Interviewer: A phenylalanine on a target loop sits among the hydrophobic side chains of a nanobody. The target is YflN, a putative metallo-hydrolase from Bacillota.

Its sequence is: MKNTDTTLNFKMLTLEHNPFGASAAIYPTLLWDDNGATLVDVGYPGQLKELTTAVEQAGVWLKQIRRIVFTHQDWDHIGNVSDLQDALGNEAEIYTHANERDYIEGVVPYIKMTPQRIEARIQSLPENIREQAAALFANIPTVHVHKTFQDKDVLPFHDGVQVIHTPGHTPGHICLYLRNHRMLIAGDQLRIQDEILVGPAPEHTADMRSALESLRKLQDYDIDYVICYHGGLYGPQASVRIAQLVAEAAS

The starting nanobody is: QVQLVETGGGLVQPGGSLRLSCTASGFTSDGLDSHWVRQAPGKGLEWLSSINQSGTKRSYADSVKGRFTISRDNAKNTLYLQMNSLQPDDTAVYFCARFDPDFSFFDADYWGQGTQVTVSS

How do they meet?

Designer: That residue is target Phe20, and the binder's Leu45, Trp47, Phe105 and Trp111 gather around it. The binder's CDR3 loop also reaches target Trp75, His204 and His230. Numbering runs sequentially along each chain, not by an antibody scheme. All structures and effects on binding here are computed, with no experimental test. Each variant is compared with the parent, the best design so far.

Interviewer: How does Asp100Gln, in CDR3, change binding?

Designer: It leaves predicted binding about as it is. Binder Asp100 forms a salt bridge with target Arg191, whereas the neutral glutamine only grazes target Glu203. The pose shifts, and binder Asp107 pairs with target Arg121 while binder Phe105 meets target Pro19, which may offset the loss. The parent stays.

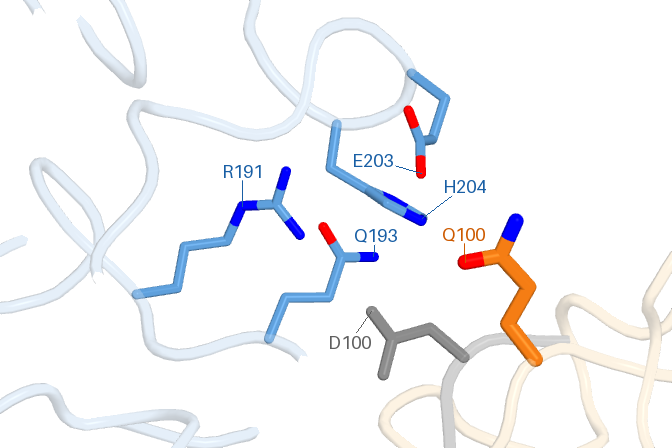
Asp100Gln, with the old side chain gray, the new one orange, and target Arg191, Gln193, Glu203 and His204 blue. Dashes in these pictures mark polar contacts in a single prediction; the text goes by what most predictions agree on, which may be fewer bonds.

Interviewer: Could Asn52Ser in CDR2, with Phe103Leu and Phe105Tyr in CDR3, weaken the interaction?

Designer: Unlikely; it is predicted to stay similar. Serine gives up the asparagine's hydrogen bond to target Asp194, and leucine keeps target His204 but loses His230. The ring at binder position 105 moves from target Phe20, Leu125 and Ile129 to Tyr44 and Trp75, and binder Ser104 gains a hydrogen bond to that tyrosine. The individual effects can't be separated, and none of the mutations is kept.

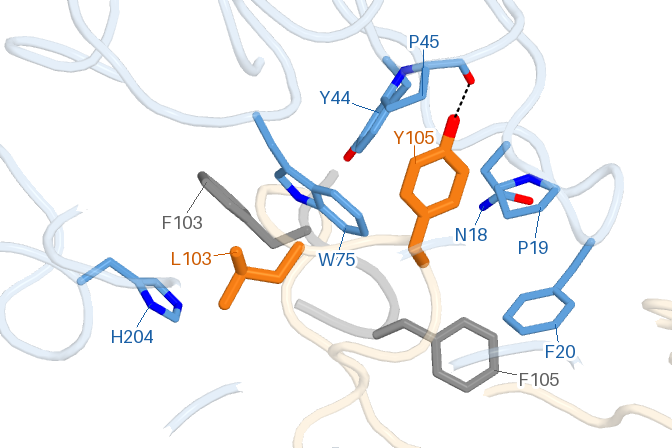
Phe105Tyr and Phe103Leu, with target Phe20, Tyr44, Trp75 and His204.

Interviewer: Does binding get worse or better with the Asp102Glu variant?

Designer: Most likely neither, by the prediction. Both CDR3 side chains rest against target His230. The longer glutamate brings its negative charge near target Asp188, a repulsion perhaps balanced by new packing from binder Phe105 and Phe106. The aspartate remains.

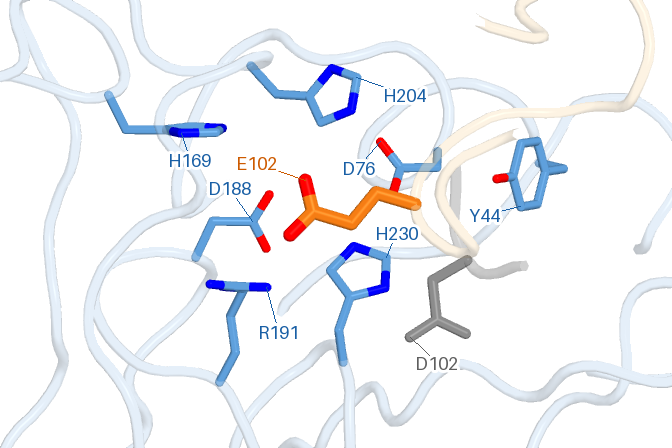
Asp102Glu, with target Asp188, Arg191, His204 and His230.

Interviewer: If Pro101Leu, Ser104Phe and Asp107Leu went into CDR3, would the complex be more or less stable?

Designer: More stable, in the model. The proline only brushes target His17 and Ala24, while its replacement settles against Ala22. The serine makes little contact, but phenylalanine lies against target Tyr44 and Leu136, with a backbone hydrogen bond to Tyr44. Binder position 107 trades target His204 for Met113. Covering more nonpolar surface plausibly helps, though the credit belongs to the set. All three enter the parent.

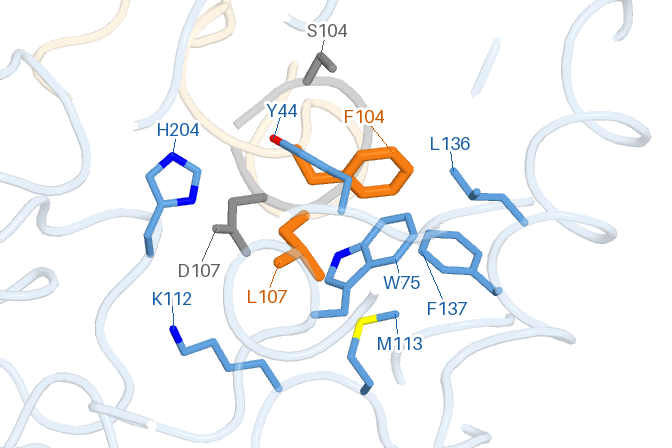
Ser104Phe and Asp107Leu, with target Tyr44, Met113, Leu136 and His204.

Interviewer: Will Ala108Asp let the binder engage the target more strongly?

Designer: Yes, stronger binding is predicted. This CDR3 alanine simply sits against target Glu203 and His204. Aspartate stays against His204, hydrogen-bonds to it, and forms a salt bridge with target Arg117. The carboxylate seems to use polar partners that a methyl group cannot, outweighing some packing lost by binder Phe103 and Phe104. It is carried forward.

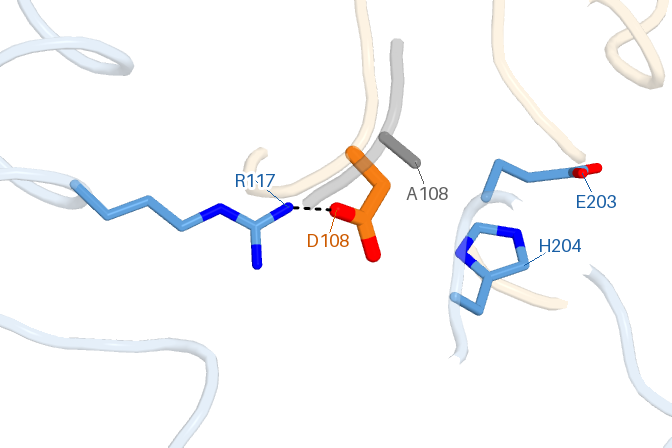
Ala108Asp, with target Arg117, Glu203 and His204.

Interviewer: Briefly, what does Phe103Arg do to binding?

Designer: It boosts predicted binding. The CDR3 phenylalanine lies against target Asp188, His204 and His230, a polar setting for a nonpolar ring. Arginine still touches both histidines, and adds a salt bridge to Asp188, a hydrogen bond to His230 and a backbone hydrogen bond to target Tyr44. Binder Asp102 also gains a hydrogen bond to target His230. Matching the acid with a positive charge probably helps, and this variant becomes the parent.

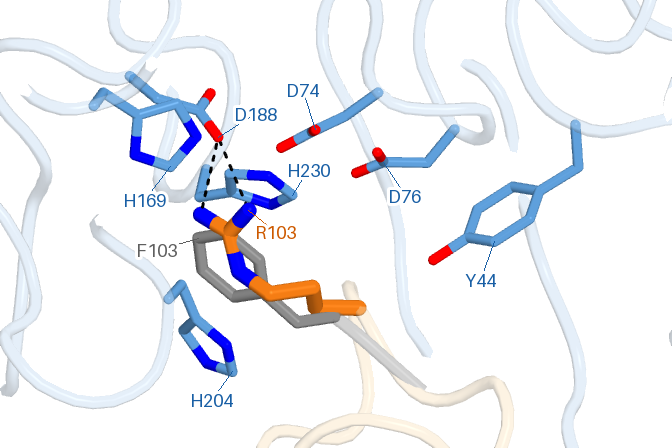
Phe103Arg, with target Tyr44, Asp188, His204 and His230.

Interviewer: Could Asp100Ser weaken the interaction?

Designer: Yes, it is expected to. In this parent, binder Asp100 hydrogen-bonds to target His204, and the shorter serine finds no lasting partner. Glutamine is tolerated in the starting design, so reach may matter more than charge, although the surrounding loop differs between the two cases. The aspartate stays.

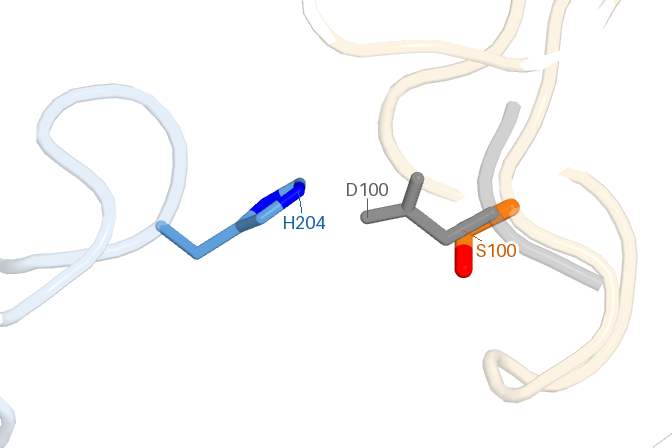
Asp100Ser, with target His204.

Interviewer: Is binding worse or better with Leu107Gly?

Designer: Worse, according to the model. The CDR3 leucine now nestles against target Met113, Arg121 and Phe137, with a backbone hydrogen bond to Arg121. Glycine only skims target Arg121 and His204. Removing the side chain probably leaves that patch poorly filled and loosens the loop, even though binder Phe105 picks up contacts there. Leucine is retained.

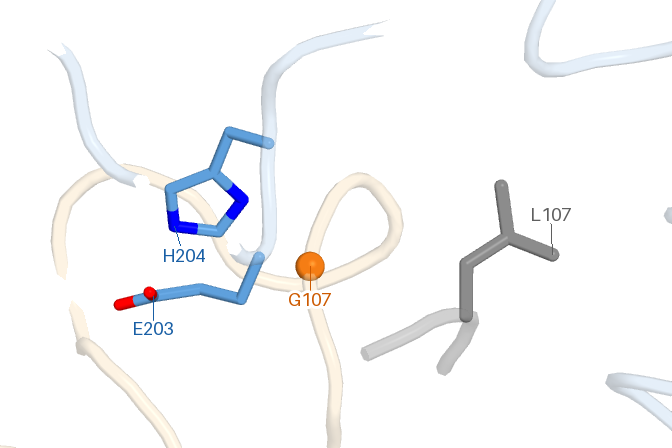
Leu107Gly, with the old binder laid onto the new pose beside target Glu203 and His204.

Interviewer: With Leu101Val in the binder, would the complex be more or less stable?

Designer: Much less stable, the prediction says. Leucine contacts target Ala22, while valine touches Pro19 and Ala24 and makes a backbone hydrogen bond to target His17. Next door in CDR3, binder Asp102 loses a hydrogen bond to target His230. These contacts don't explain so large a drop. The parent is unchanged.

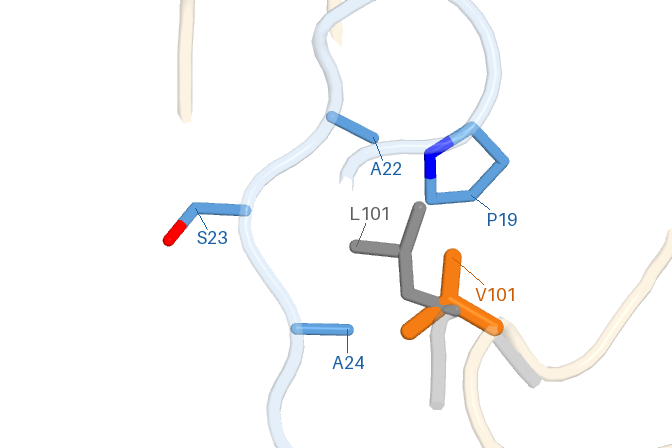
Leu101Val, with target Pro19, Ala22, Ser23 and Ala24.

Interviewer: Will Asp102Leu make the binder hold on more strongly?

Designer: No, far less strongly, as modelled. Aspartate lies against target His230 and hydrogen-bonds to it. Leucine keeps a backbone hydrogen bond to target Tyr44 but leaves His230 for Ala24, and binder Arg103 ends up near the like charge of target Lys112. Since glutamate is tolerated earlier and also stays on the histidine, this position appears to suit an acid. The mutation is dropped.

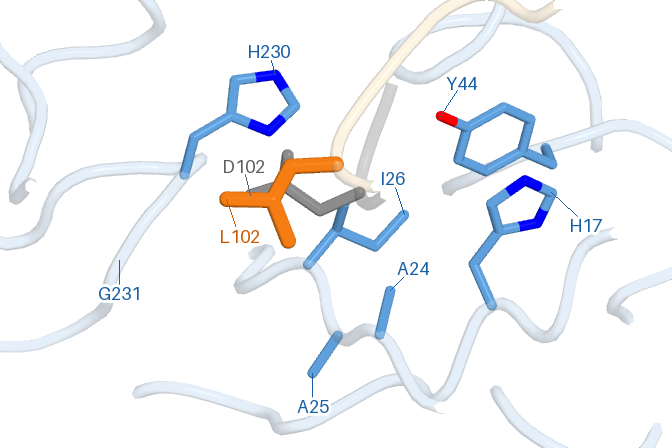
Asp102Leu, with target Ala24, Tyr44 and His230.

Interviewer: How does Ser54Arg, in CDR2, affect binding?

Designer: Predicted binding stays much the same. Serine has no consistent target contact, and arginine only just reaches target Asp194 and Ile196, forming no salt bridge. Binder Phe95 and Phe106 gain contact with target Ile129, to no evident benefit. The serine remains.

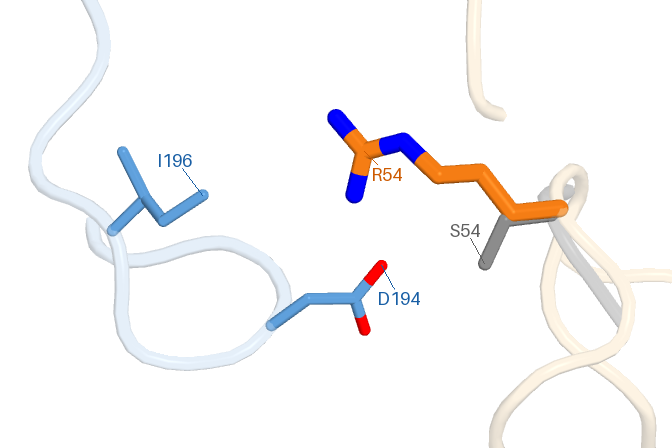
Ser54Arg, with target Asp194 and Ile196.

Interviewer: Could Asp109Ser weaken the interaction?

Designer: Unlikely; it is predicted to strengthen it. Either CDR3 residue makes a backbone hydrogen bond to target Arg121, so the direct contact doesn't explain the gain. Elsewhere, binder Phe99, Leu101 and Phe105 gain packing against target Phe20, Pro19 and Phe137 respectively, while other contacts go, including a hydrogen bond from binder Asp102 to target His230. A small neutral residue may let the loop settle differently. Serine joins the parent.

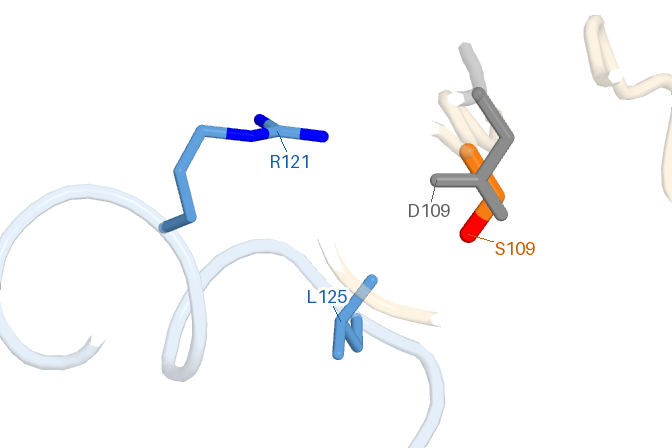
Asp109Ser, with target Arg121 and Leu125.

Interviewer: Does binding get worse or better with Leu107Asp, which restores the starting residue?

Designer: Far worse, by the prediction. In this parent, leucine fits against target Arg117, Ile118, Arg121 and Phe137, with backbone hydrogen bonds to both arginines. Aspartate pairs with neither; it hydrogen-bonds to target His204, and the pose shifts. Together with the glycine variant, this suggests a need for nonpolar bulk, which the carbon stems of arginines can accommodate despite their charged tips. Leucine stays.

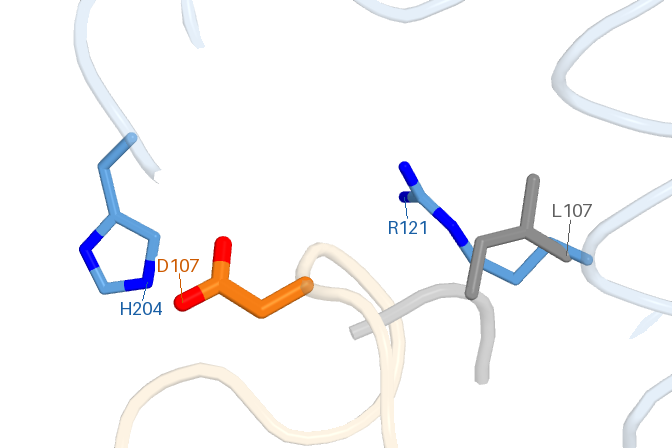
Leu107Asp, with the old binder laid onto the new pose beside target Arg121 and His204.

Interviewer: If Phe106Tyr went in, would the complex be more or less stable?

Designer: More stable, as computed. Tyrosine preserves this CDR3 ring's contacts with target Ile129, Gln132, Ala133 and Leu136, all helical residues, and also reaches target Trp75. In CDR1, binder Ser29 and Gly31 gain hydrogen bonds to target Glu203, and binder Asp100 no longer crowds that acid, although binder Lys57 loses a salt bridge to target Asp194. The new hydroxyl shows no hydrogen bond to the target, so some benefit may be indirect. This becomes the parent.

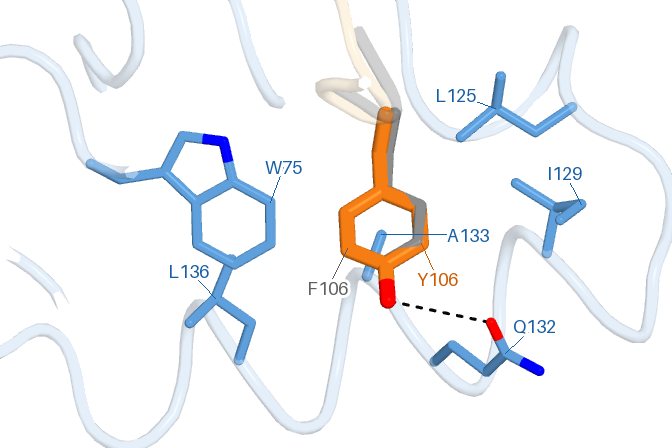
Phe106Tyr, with target Trp75, Ile129, Gln132, Ala133 and Leu136.

Interviewer: Will Phe105Trp let the binder engage more strongly?

Designer: No, much weaker binding is predicted. The CDR3 phenylalanine sits among target Trp75, Lys112, Met113 and Phe137. Tryptophan keeps Trp75 but moves to target Gln132, Ala133 and Leu136, the surface that binder Tyr106 covers in the parent. The CDR1 hydrogen bonds to target Glu203 also vanish. The larger ring probably fits the original space poorly and disturbs its neighbours, so it is not kept.

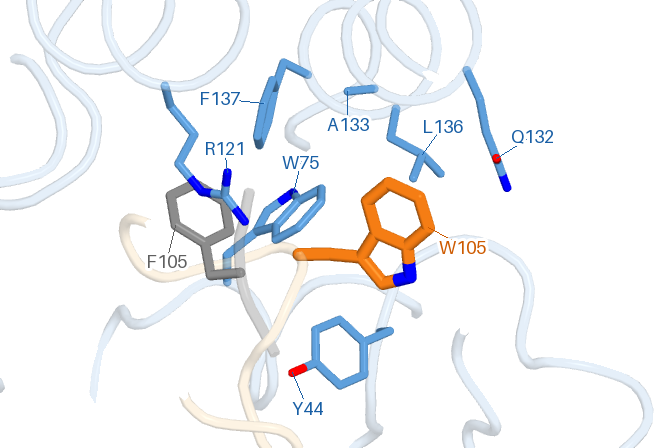
Phe105Trp, with target Trp75, Gln132, Ala133, Leu136 and Phe137.

Interviewer: Which design comes out best overall?

Designer: The one carrying Pro101Leu, Phe103Arg, Ser104Phe, Phe106Tyr, Asp107Leu, Ala108Asp and Asp109Ser, all in CDR3. It is predicted to bind far better than the start, and its interface is modelled with confidence.

Its sequence is: QVQLVETGGGLVQPGGSLRLSCTASGFTSDGLDSHWVRQAPGKGLEWLSSINQSGTKRSYADSVKGRFTISRDNAKNTLYLQMNSLQPDDTAVYFCARFDLDRFFYLDSYWGQGTQVTVSS

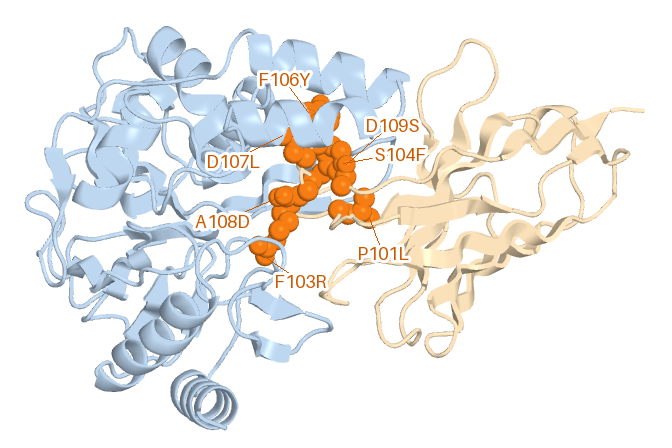
The whole final complex, with the target pale blue, the binder pale orange, and side chains that differ from the start as orange spheres.

Interviewer: What does this target want from a binder?

Designer: The predictions favor a CDR3 that serves both nonpolar and charged patches, while the unchanged framework residues Leu45, Trp47 and Trp111 hold target Phe20. On the nonpolar side, they favor binder Leu101 against target Pro19 and Ala22, binder Phe105 and Tyr106 around target Trp75, and binder Leu107 against target Ile118 and Phe137. Binder Phe104 adds packing, though its effect is never isolated.

On the polar side, they favor binder Arg103 opposite target Asp188, binder Asp108 opposite target Lys112 and Arg117, an acid at binder position 102 beside target His230, and binder Asp100 within reach of target His204. At binder position 109, serine is preferred to aspartate.

In the binder, they argue against serine at 100, valine at 101, leucine at 102, tryptophan at 105, and glycine or aspartate at 107. Shape appears to matter as much as chemical class, since even conservative mutations at 101 and 105 carry a large predicted cost.